# Designing a minibinder for phosphoenolpyruvate--glycerone phosphotransferase

The starting design is a 65-residue minibinder that lays two helices across a mostly helical surface of its target, phosphoenolpyruvate--glycerone phosphotransferase from the Terrabacteria group.

Target: MIGLAIISHSEKLAEGAAELTREMAQDVPVSFAGGTVDGRLGSSLEKIICAIESVYSDDGVIILFDLGSSVMTAEVAIENMEEYKRSKIHIVDAPLVEGAIVAAIEISSGKSIQEVLDTLKAYKLNKY

Starting binder: HTREERIAELKDSIRRIYTAIAKAKQMYANTDWHEIKDVLERLLKMYPVDLKRYRGELAEARAAQ

On binder helix 1, S13 and R16 reach target E115, while T19, A20 and K23 gather around target S109. On helix 2, I36, V39 and L43 cover a largely nonpolar patch including target M24, I101, V102 and I105, and binder Y47 hydrogen-bonds to target E106.

None of these binders has been made or assayed, so all structures and outcomes are predictions. Each variant changes the current lead, the best binder so far.

## 1. R16->S

Q: How does R16->S on helix 1 affect the starting design?

A: Predicted binding is improved. Arginine touches target G110 and K111 and forms a salt bridge with target E115. Serine keeps only the lysine contact, but binder Y54 gains a hydrogen bond to target E115, perhaps because the shorter side chain clears the way. This variant becomes the current lead.

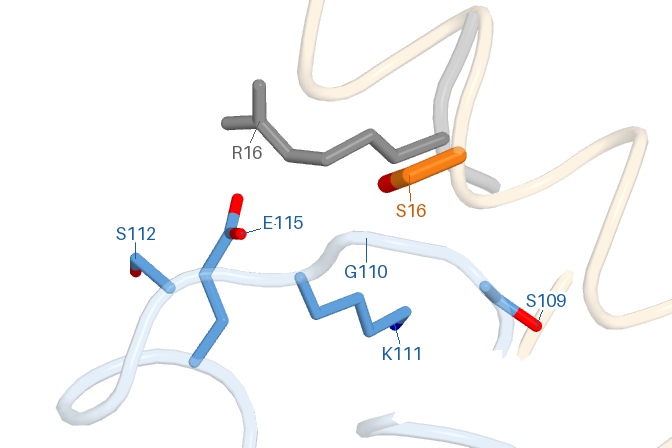
R16->S near target K111 and E115, with the old side chain gray, the new one orange and target residues blue. Dashes in these pictures mark polar contacts in a single prediction; some don't hold up in repeat predictions, and the text doesn't count them.

## 2. M27->A and R42->F

Q: What follows from pairing M27->A on helix 1 with R42->F on helix 2?

A: The modelled interaction gets much stronger. Alanine largely gives up methionine's contact with target M24 and I105. Phenylalanine trades arginine's hydrogen bond to the target A122 backbone for packing against target A122, Y123 and N126. Binder V39 also gains target I101, and binder L40 gains target I105, suggesting a snugger nonpolar fit. This variant cannot apportion the credit, and both changes carry forward.

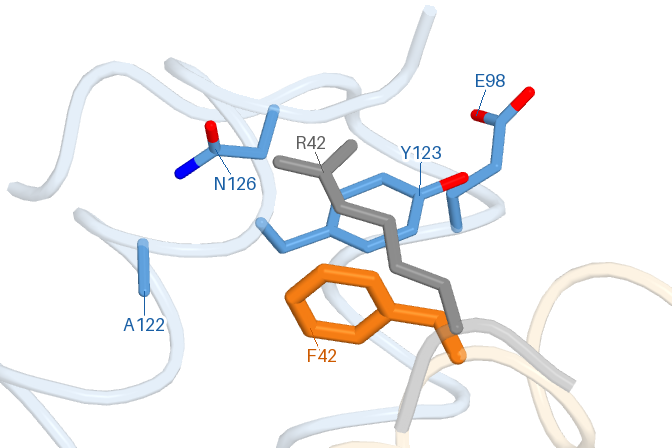
R42->F beside target A122, Y123 and N126.

## 3. A24->M and V39->F

Q: How does the binder fare with A24->M and V39->F?

A: It underperforms badly in silico. Binder A24 only grazes target I105, while binder V39 nestles against target E98, I101 and Y123. With both enlarged, no reliable placement emerges, possibly through crowding. The current lead stands.

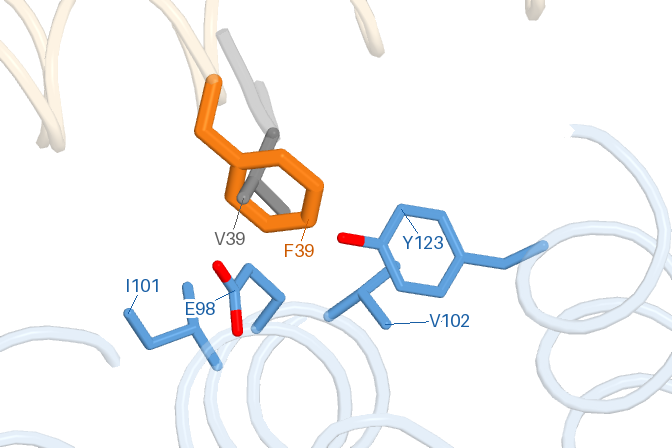
V39->F among target E98, I101, V102 and Y123.

## 4. L43->K

Q: What does L43->K do on helix 2?

A: Predicted binding is sharply reduced. Leucine covers target V102 and I105, whereas the lysine variant cannot be placed with confidence. Burying a charge against these nonpolar residues is probably costly, and leucine stays.

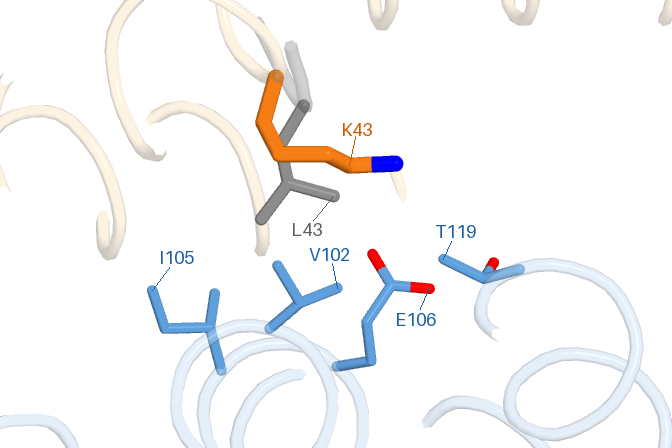
L43->K near target V102, I105 and E106.

## 5. V39->N and Y47->E

Q: What happens when helix 2 takes V39->N and Y47->E?

A: The pair is predicted to be strongly deleterious, and is dropped. Its position on the target is uncertain. Asparagine would bring a polar group to valine's place by target I101, and glutamate would swap tyrosine's hydrogen bond with target E106 for likely repulsion. Either could be responsible.

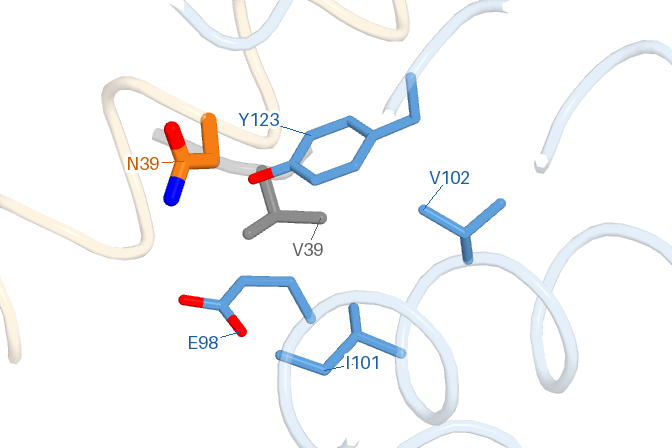
V39->N, overlaid on the earlier design's pose, near target E98, I101 and Y123.

## 6. K23->Y and I36->V

Q: How do K23->Y and I36->V together compare with the current lead?

A: Predicted binding is far weaker. Tyrosine keeps lysine's contacts with target S108 and S109 and adds target I105. Valine, shorter than isoleucine, holds target I101 but loses target M24. That lost packing may matter, as may the missing lysine. Neither change is kept.

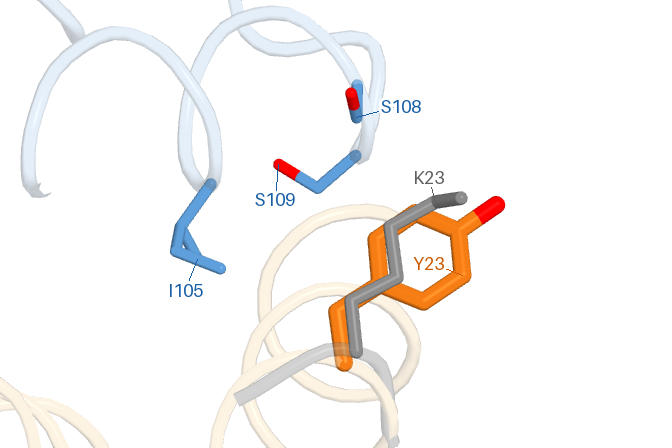
K23->Y beside target I105, S108 and S109.

## 7. K23->F and L40->I

Q: What is the effect of K23->F with L40->I?

A: The variant underperforms in silico by a wide margin, and is set aside. Phenylalanine reaches target I105 but leaves target S109. Where leucine rests on target I105, isoleucine only brushes it and target M24, perhaps because it branches closer to the backbone. The two effects cannot be separated.

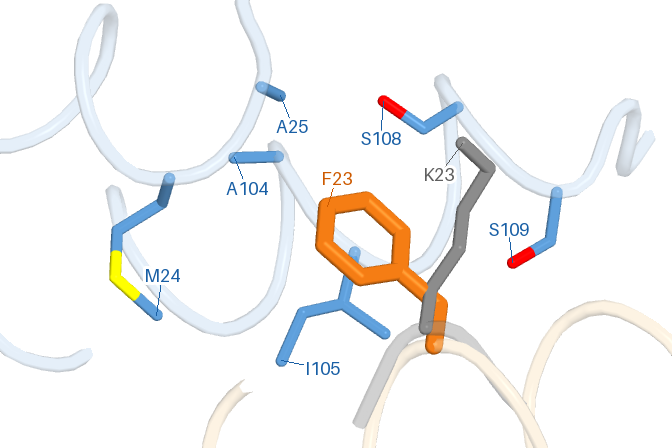
K23->F near target M24, I105, S108 and S109.

## 8. F42->R

Q: What if F42->R restores the starting residue?

A: The modelled interaction gets weaker. Arginine regains its hydrogen bond to the target A122 backbone but lacks the contact with target N126. Binder V39 also loses target Y123, and binder L40 loses target I105. This single change shows that phenylalanine contributes in its own right, probably through packing, so it remains.

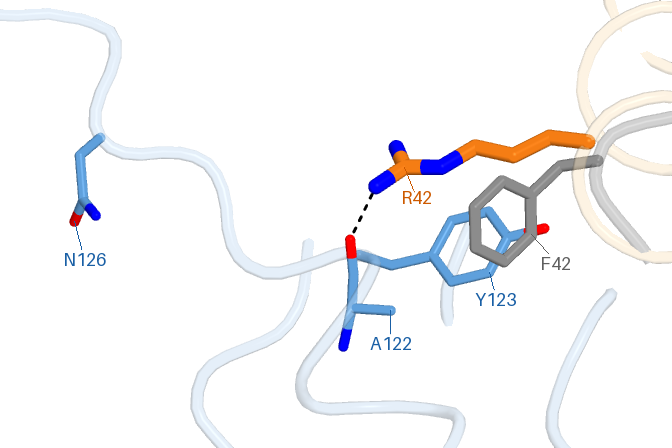
F42->R beside target A122, Y123 and N126.

## 9. A27->F and M46->E

Q: Where do A27->F and M46->E leave the design?

A: Predicted binding is reduced. Phenylalanine meets target M24 more fully than alanine, but glutamate gives up methionine's contact with target T119 and only skims target A122. Binder K23, I36 and L40 also lose contacts. The ring may shift the helices, or the charge may suit its site poorly. The current lead is retained.

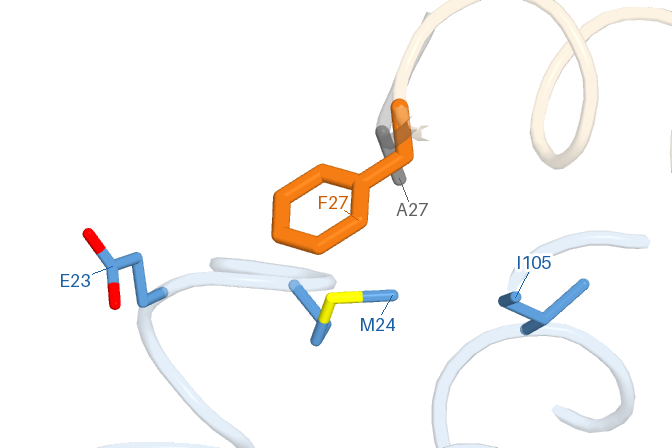
A27->F near target E23, M24 and I105.

## 10. I17->T and K45->R

Q: What comes of I17->T on helix 1 plus K45->R on helix 2?

A: This variant outperforms the current lead in silico and replaces it. Threonine hydrogen-bonds to target K111, which isoleucine scarcely reaches. Where lysine has no lasting partner, arginine lies against target Y128 and hydrogen-bonds to its backbone. Binder F42, M46 and V49 also gain contact with that tyrosine. Both changes plausibly help secure the target's loop regions, though neither is tried alone.

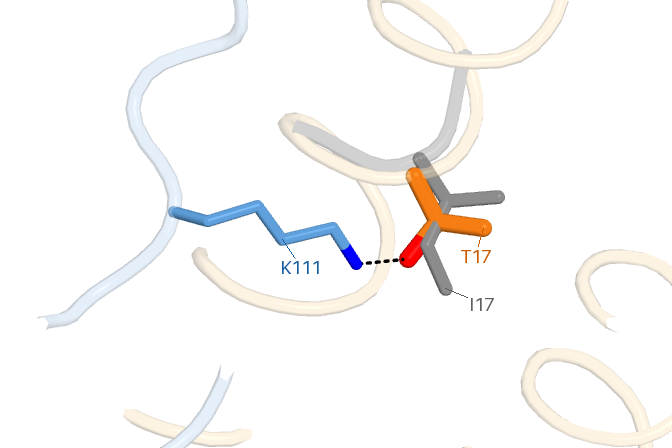
I17->T beside target K111.

## 11. L40->K

Q: How does the interface respond to L40->K?

A: Predicted binding is much weaker. Leucine leans on target I105, and with lysine there is no dependable arrangement of the complex. A charge probably suits this nonpolar patch poorly, and leucine is kept.

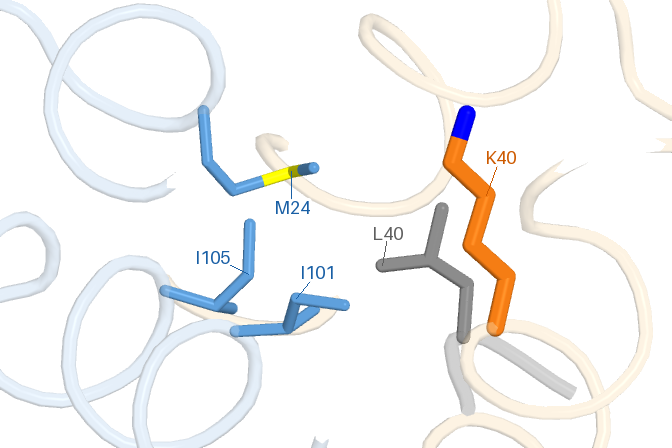
L40->K, overlaid on the earlier design's pose, near target M24, I101 and I105.

## 12. S16->Q

Q: What does S16->Q do on helix 1?

A: The change is predicted to be highly deleterious. Serine touches target K111, but glutamine finds no consistent partner. Binder Y54 loses its hydrogen bond to target E115, and binder M46 and V49 lose target Y128. Like arginine, glutamine may be too long here. Serine stays.

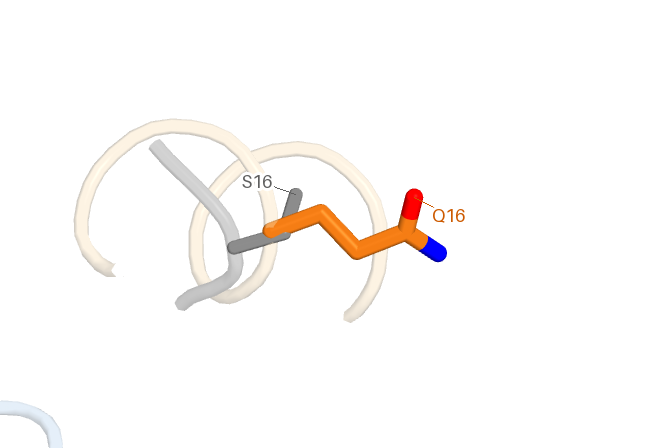
S16->Q, with the old binder overlaid on the new pose and no target residue near enough to draw.

## 13. A20->M and A24->V

Q: How does helix 1 fare with A20->M and A24->V?

A: The modelled interaction gets far weaker, and the binder's placement is unresolved. The backbone of binder A20 hydrogen-bonds to target S109, and binder A24 sits near target I105. Extra bulk at either position might prevent that close approach. Both alanines remain.

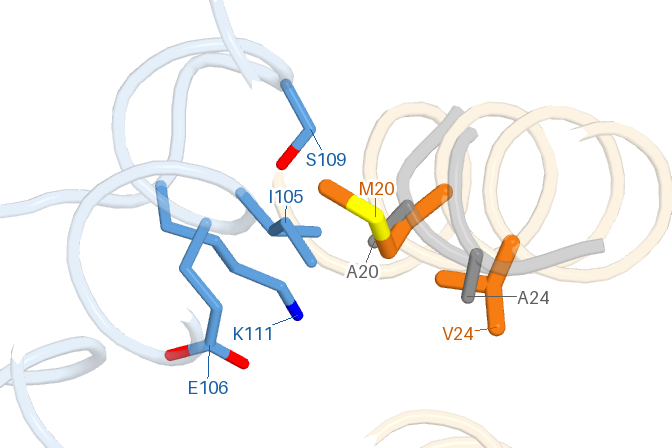
A20->M and A24->V near target I105, E106, S109 and K111.

## 14. V39->W

Q: What happens with V39->W alone?

A: Predicted binding is greatly reduced. Valine fits among target E98, I101 and Y123, while tryptophan yields no trustworthy complex. The space is probably too tight for a large ring, so valine stays.

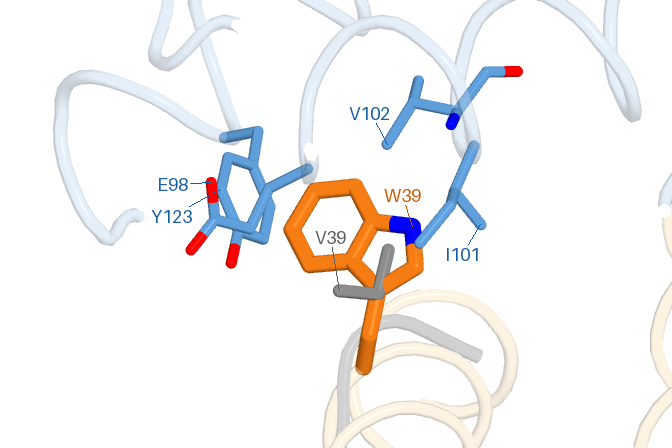
V39->W, overlaid on the earlier design's pose, among target E98, I101, V102 and Y123.

## 15. K23->Q

Q: How does K23->Q compare with the current lead?

A: It underperforms severely in silico, and is not kept. Lysine lies along target S108 and S109, but the glutamine variant has no well-defined position. Lysine's length or charge may matter, though the contacts do not explain so large an effect.

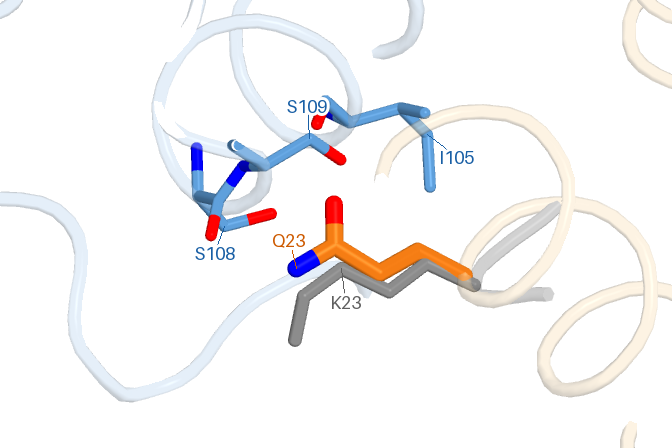
K23->Q, overlaid on the earlier design's pose, near target I105, S108 and S109.

## 16. K23->G and L40->Y

Q: What results from combining K23->G and L40->Y?

A: Predicted binding is far weaker, with no convincing fit to the target. Glycine removes the side chain that meets target S108 and S109 and may loosen helix 1. Tyrosine may be too bulky for leucine's place against target I105. Neither change carries forward.

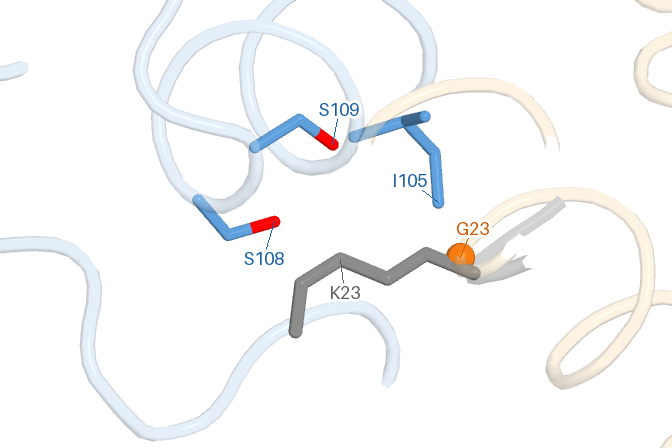
K23->G, overlaid on the earlier design's pose, near target I105, S108 and S109.

## What this target wants from a binder

The best design is variant 10, carrying R16->S, I17->T, M27->A, R42->F and K45->R. Its interface is confidently modelled, and its predicted binding is much stronger than the starting design's.

Final binder: HTREERIAELKDSIRSTYTAIAKAKQAYANTDWHEIKDVLEFLLRMYPVDLKRYRGELAEARAAQ

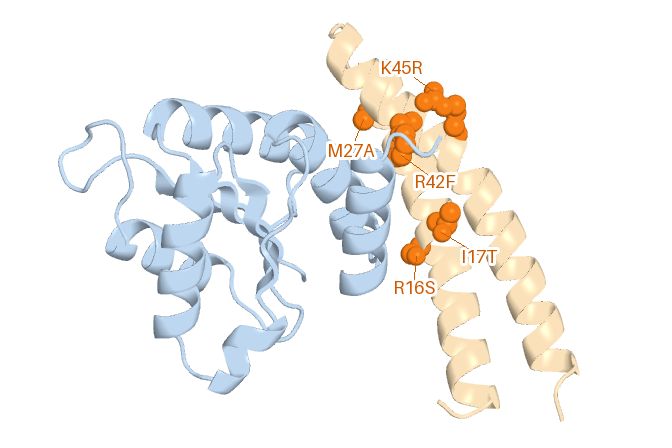
The final complex, with the target pale blue, the binder pale orange and side chains that differ from the start as orange spheres.

The predictions favor a nonpolar core on helix 2: binder I36, V39, L40 and L43 over target M24, I101, V102 and I105, with aromatic binder F42 against target A122 and Y123. On helix 1 they favor a small serine at 16 and lysine at 23. Alanines at 20, 24 and 27 also appear suitable, though that evidence comes from paired changes.

Around this core, the best model uses hydrogen bonds: binder S13 and Y54 to target E115, binder T17 to target K111, binder Y47 to target E106, and binder R45 to the backbone of target Y128.

The predictions argue against lysine at binder positions 40 and 43, a large ring at 39, long side chains at 16, and replacing the lysine at 23.